# Nanobody design review: plasmid stabilization system protein

Target, plasmid stabilization system protein: MAYKFTFTRRFQKHFKTLTAHEKNQLMKKLELLSQNPTHPSLRTKHIQGTDRLYECSVNMDIRIIWYYEGNTMIILVDVGHHDILKQF

Starting nanobody, numbered sequentially along the chain: EVKLVESGGGLVQPGGSLRLSCAASGGTFMIDIMGWYRQTPGKQRDLVADINMFGRTYYGDSVKGRFTISRDNTKNTVYLQMNSLKPEDTAVYYCARNEGVSEDGGLSEPYYWGQGTQVTVSS

Modelled complex:
């Protein structure tokens, strides 16, 4: 029962700036996120001060910002170096 | 800009095979859901097959077991291998690409479509 993804334009813009290596790491983490958003390797955390935003980790530097939409979908809001958290 | 270019259509006898290709532009191909639709005159476009970013596939009931969709992220290309073709497979086949744009940008993103390629199955 995997989640379906919708990607925002903000996510797509920043995705294009990732290196090939970072994109490959992201794809592996997105597959885990779709199957189990609480998988330990994702290090999923609710972003405090927001209604429903979560973060998870691609690697030491790169974060994915996302939220649940209903029971079956995840909205992918942003990706990038961990500094993007300051915007939320 | 999103641009989709189909190729590989043609005339084939019943029981024959064709391979359709769709070359896509843009830097987000790797995360897109790619698909093939087909349309006969006077009817709506029907989903033939789609493939998500992880390679998981879905097929319409009428083509399951005969058609195979695949993608090559290094070539930004999606393929439709069509085997055991029947006259009812005759249609214009369209490549489609869904970028998954949310309402954060103001609008839901529709499918982007190619120009279509004709497949004709006739003895």

All structures and binding outcomes described here were computed, and none was measured.

## Trial 1: I31N and G100R

Together, I31N in CDR1 and G100R in CDR3 were predicted to impair binding relative to the starting design, which remained the reference. They replaced a hydrophobic side chain with an amide and a glycine with a long cation. Neither design could be placed reliably on the target, so contacts could not explain the loss.

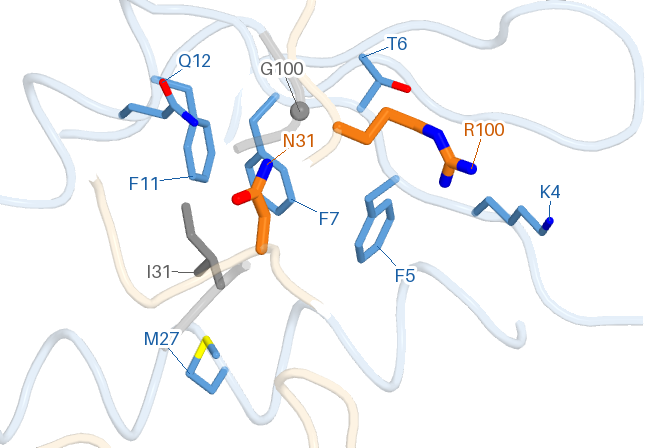
G100R and I31N near target Phe5, Phe7 and Phe11, with old side chains gray, new ones orange and target residues blue. Throughout, dashed lines are the polar contacts of just the one model drawn; the text follows the consensus of the predictions, so the two can differ.

## Trial 2: F54I

The CDR2 substitution F54I was predicted to impair binding. It traded a flat ring for a smaller, branched side chain. Without a dependable model of either complex, a preference for the ring was only a tentative inference.

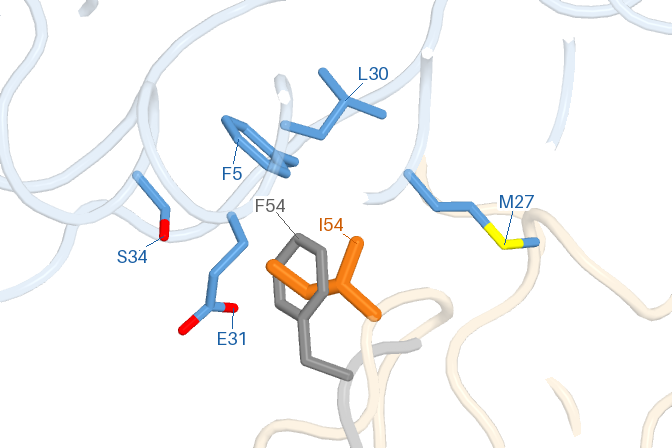
F54I beside target Phe5, Leu30 and Glu31.

## Trial 3: I31W and F54W

Combining I31W with F54W impaired predicted binding. Both binder positions stayed hydrophobic but grew bulkier. The binding geometry remained unresolved, and neither tryptophan could be blamed individually.

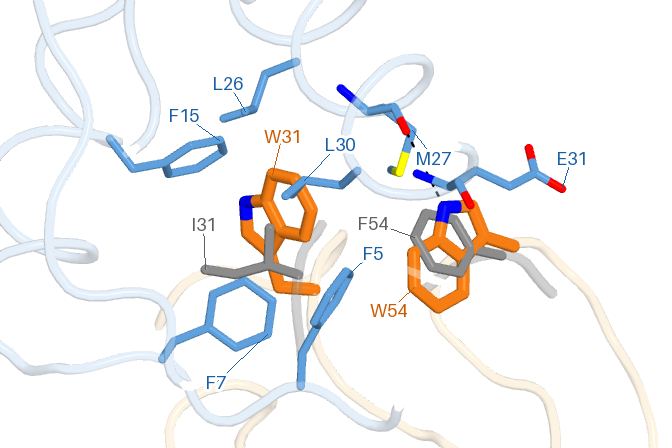
I31W and F54W among target Phe7, Phe15, Met27 and Leu30.

## Trial 4: V101L

V101L in CDR3 left predicted binding essentially unchanged and was not kept. The substitution was conservative, and the nanobody's placement was still too uncertain to assign contacts.

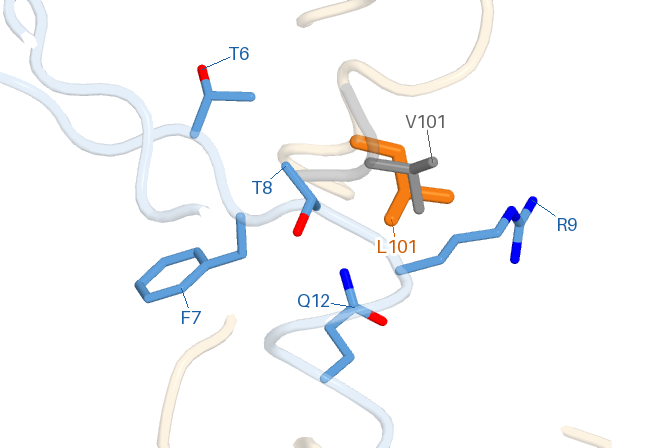
V101L near target Thr6, Phe7, Thr8 and Arg9.

## Trial 5: F54L and S102H

The pairing of F54L with S102H was predicted to impair binding. It removed an aromatic ring from CDR2 and added an imidazole to CDR3. No trustworthy complex emerged to show what either did.

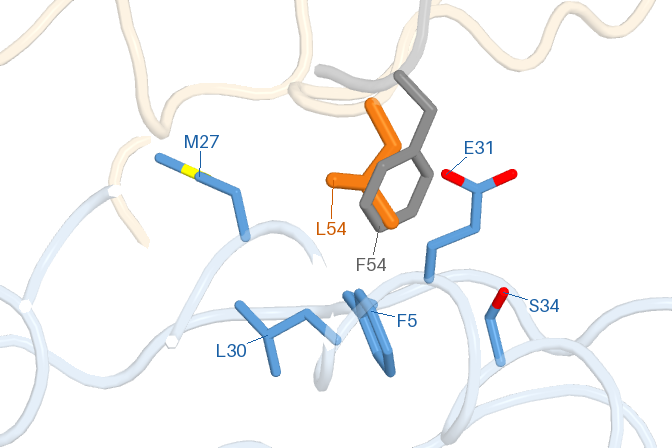
F54L beside target Phe5, Leu30 and Glu31.

## Trial 6: E103W and Y111K

E103W and Y111K, both in CDR3, were predicted to improve binding greatly, and the variant became the reference. The nanobody now took up a defined position, with its Trp103 lying against Lys4 in a target strand. Binder Lys111 made no lasting contact with the target.

An indole can cover the aliphatic part of a lysine, which made Trp103 the more plausible contributor. However, the substitutions were not tested separately, and both also made the binder's net charge more positive.

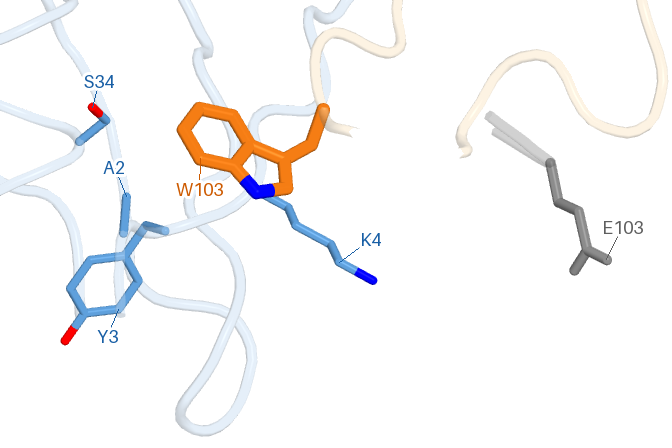
E103W near target Tyr3 and Lys4, with the old binder superimposed on the new pose.

## Trial 7: F54K

F54K was predicted to impair binding severely. In the reference, binder Phe54 rested against target Phe5 in a strand and Leu30 and Glu31 in a helix. With lysine there, the complex was no longer well defined. The site apparently needed nonpolar packing more than a countercharge for Glu31.

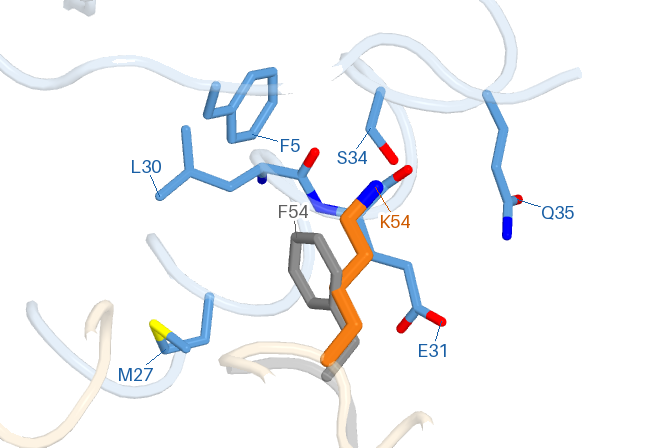
F54K near target Phe5, Leu30 and Glu31, with the variant overlaid on the earlier design's pose.

## Trial 8: I31L and D104G

Predicted binding improved with I31L and D104G, and both entered the reference. Binder Ile31 had touched target Phe7 and Phe15; Leu31 kept these contacts and also reached Phe11. Leucine branches farther from the backbone, which may have suited this aromatic cluster. Binder position 104 had no persistent contact before or after, although glycine could have helped by loosening the loop.

Elsewhere, binder Thr28 gained a hydrogen bond to target Gln12 and contact with Phe15. Binder Phe54 exchanged target Phe5 for Met27, while binder Met53 lost target Leu30.

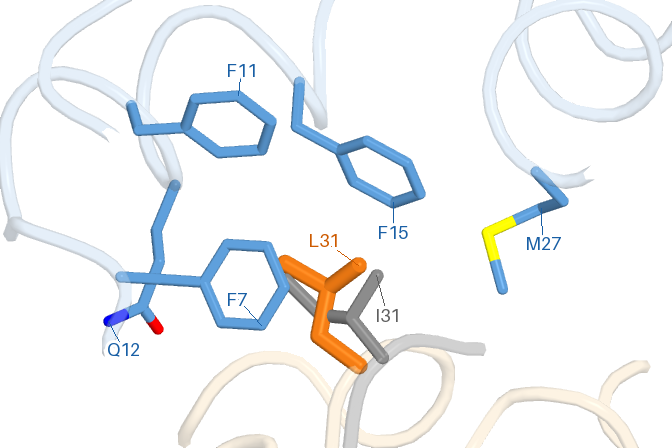
I31L among target Phe7, Phe11 and Phe15.

## Trial 9: M53L and F54D

Introducing M53L and F54D into CDR2 sharply impaired predicted binding. Binder Met53 had covered target Phe7 and Met27, and its neighbour Phe54 had covered target Met27, Leu30 and Glu31. The variant had no reliable placement. A carboxylate on a nonpolar patch beside Glu31 was a likely cause, though M53L may have contributed.

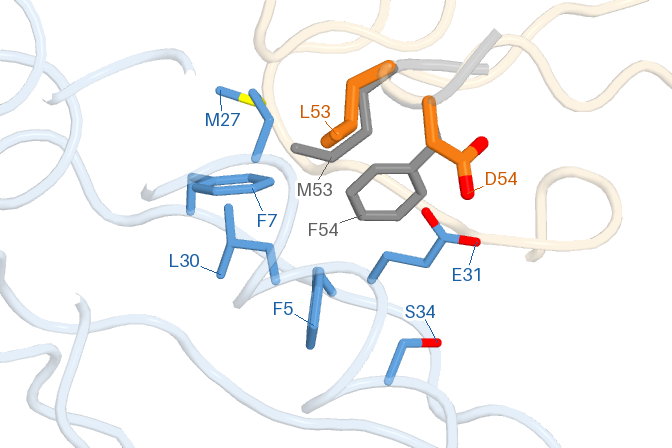
F54D and M53L near target Phe7, Met27, Leu30 and Glu31.

## Trial 10: T28Y

In CDR1, T28Y was predicted to impair binding. Binder Thr28 had hydrogen-bonded to Gln12 and leaned against Phe15 and Lys16 along a target helix. Tyrosine lay against Gln12 and Lys16 but gave up the hydrogen bond and the Phe15 contact. Binder Leu31 and Phe54 also lost touch with target Phe11 and Met27, respectively, suggesting that the larger side chain shifted the loops.

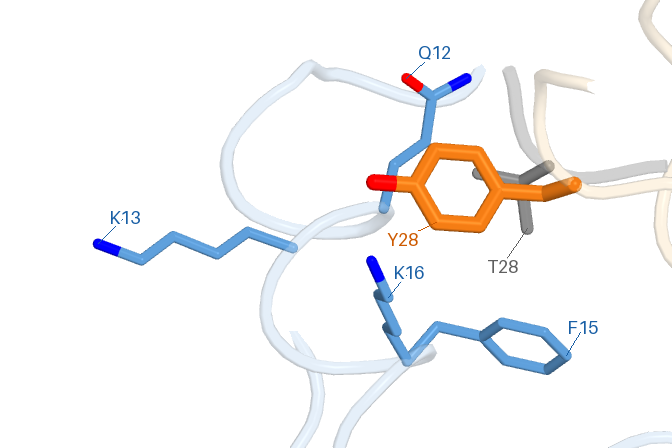
T28Y beside target Gln12, Phe15 and Lys16.

## Trial 11: S102H

On its own, S102H made no appreciable difference to predicted binding, so the reference stood. Serine and histidine each only grazed target Lys4. This tolerance hinted that F54L had caused the loss in trial 5, although that trial used a different reference.

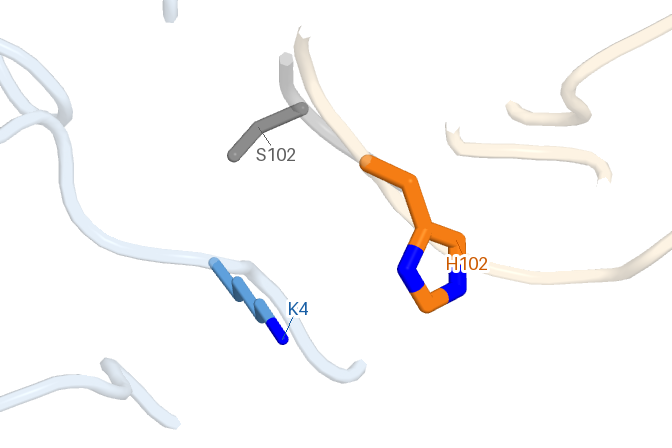
S102H beside target Lys4, with the old binder superimposed on the new pose.

## Trial 12: L31Y and F54K

L31Y with F54K was predicted to impair binding greatly. Binder Leu31 had sat among target Phe7, Phe11 and Phe15, and binder Phe54 against target Met27, Leu30 and Glu31. The variant could not be positioned with confidence. Because F54K alone had already been very damaging, the result said little about Tyr31.

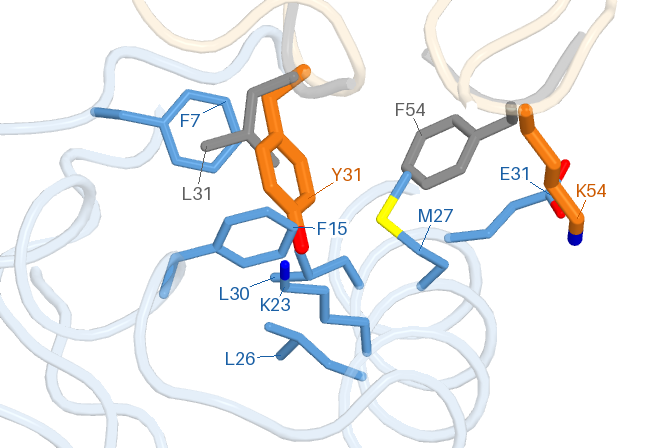
L31Y and F54K near target Phe7, Phe15 and Leu30, with the variant overlaid on the earlier design's pose.

## Trial 13: F54Y

Predicted binding was impaired by F54Y. Binder Tyr54 still met target Leu30 and Glu31 but lost Met27, which binder Leu31 now touched. Since only a hydroxyl had been added, an aromatic ring alone seemed insufficient, with the extra polarity or length perhaps fitting poorly.

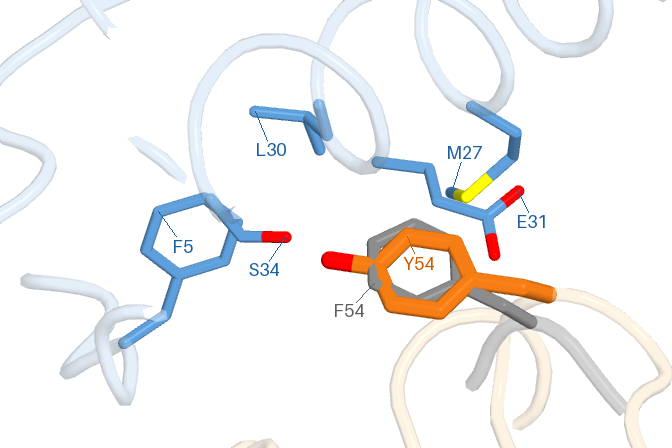
F54Y beside target Met27, Leu30 and Glu31.

## Trial 14: G100I and S102Q

The CDR3 pair G100I and S102Q was predicted to impair binding markedly. Binder Gly100 had only brushed target Phe5 and Phe7, whereas Ile100 pressed against Phe7. Binder Gln102 lost serine's faint contact with target Lys4.

Binder Thr28 also lost its hydrogen bond to target Gln12, and Phe54 moved from target Met27 to Phe5. A side chain at position 100 may have crowded the loop against the target strand, but its effect was not isolated.

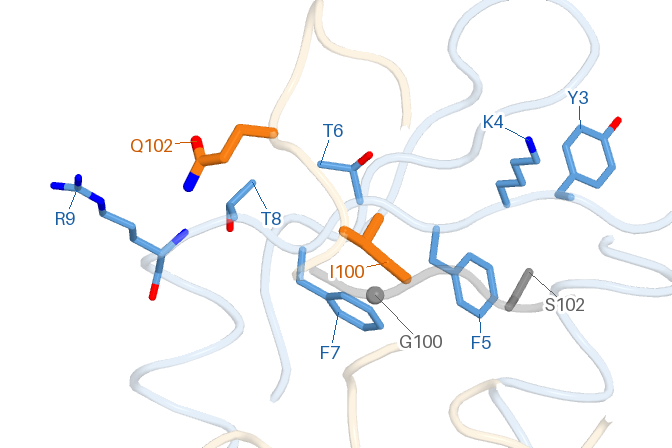
G100I and S102Q along target Lys4, Phe5 and Phe7.

## Trial 15: R56N

R56N in CDR2 was predicted to improve binding and was carried into the reference. Binder Arg56 had formed a salt bridge with target Glu31, whereas Asn56 had no stable partner on the target.

The benefit seemed to be indirect. Binder Gly100 gained a main-chain hydrogen bond with target Phe7, and binder Met53 and Phe54 regained target Leu30 and Phe5, respectively. In exchange, binder Thr28 lost its hydrogen bond to target Gln12 and its Phe15 contact, and binder Phe54 left target Met27. Removing the long arginine may have let the nanobody settle better against the strand.

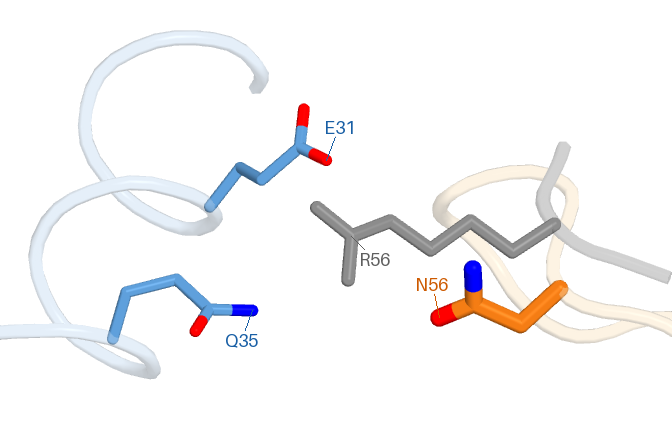
R56N near target Glu31 and Gln35.

## Trial 16: E99D and G100F

With E99D and G100F, predicted binding was heavily impaired. Binder Glu99 had only skimmed target Gln12, while Gly100 had bonded to the backbone of target Phe7. The variant yielded no dependable complex. A phenyl ring probably obstructed that close approach, though E99D could not be excluded as a cause.

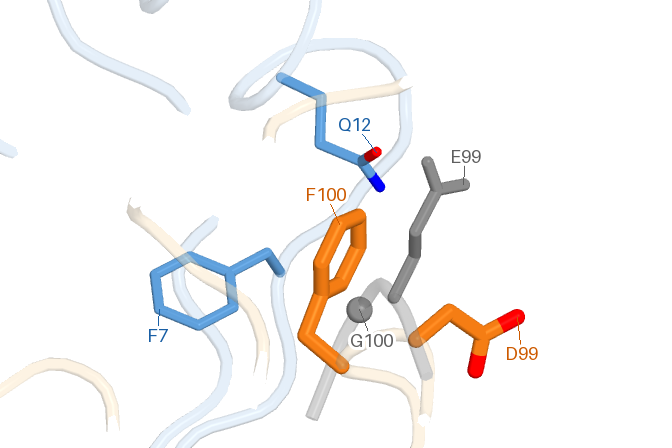
G100F and E99D near target Phe7 and Gln12.

## The final design

The best design came from trial 15 and carried I31L, R56N, E103W, D104G and Y111K. It was predicted to bind far better than the start, with moderate confidence in the modelled interface.

Final nanobody: EVKLVESGGGLVQPGGSLRLSCAASGGTFMLDIMGWYRQTPGKQRDLVADINMFGNTYYGDSVKGRFTISRDNTKNTVYLQMNSLKPEDTAVYYCARNEGVSWGGGLSEPKYWGQGTQVTVSS

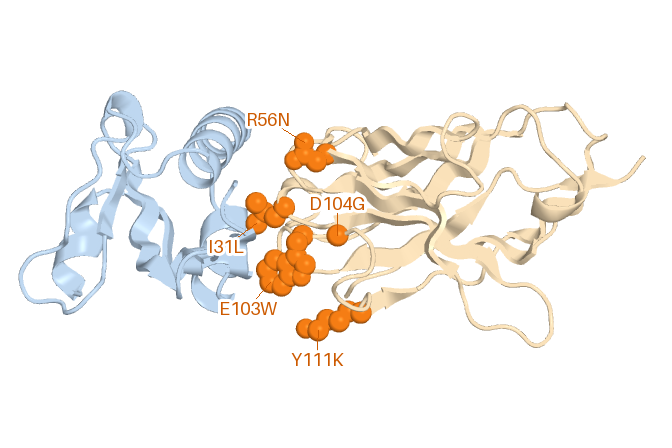
The final complex, with the target pale blue, the binder pale orange and side chains that differ from the start as orange spheres.

## What the target wants from a binder

The predictions favored nonpolar side chains across the target's strand and helices. In CDR1, Leu31 met target Phe7, Phe11 and Phe15, while Met30 covered target Phe15, Lys23 and Met27. Binder Thr28, beside target Gln12 and Lys16, was preferred to a bulky tyrosine. In CDR2, Met53 reached target Phe7, Met27 and Leu30, and Phe54 lay on target Phe5, Leu30 and Glu31.

They also favored a CDR3 running close to the strand. Binder Gly100 and Ser102 formed backbone hydrogen bonds with target Phe7 and Phe5, respectively, and the large aromatic Trp103 rested on target Lys4, Phe5 and Met73. At binder position 56, a short, neutral asparagine was preferred to arginine despite the lost salt bridge.

The clearest thing to avoid was replacing binder Phe54, especially with a charged residue. Side chains at binder position 100, and asparagine or large aromatics at position 31, also appeared unfavorable, although each was tested only alongside another substitution.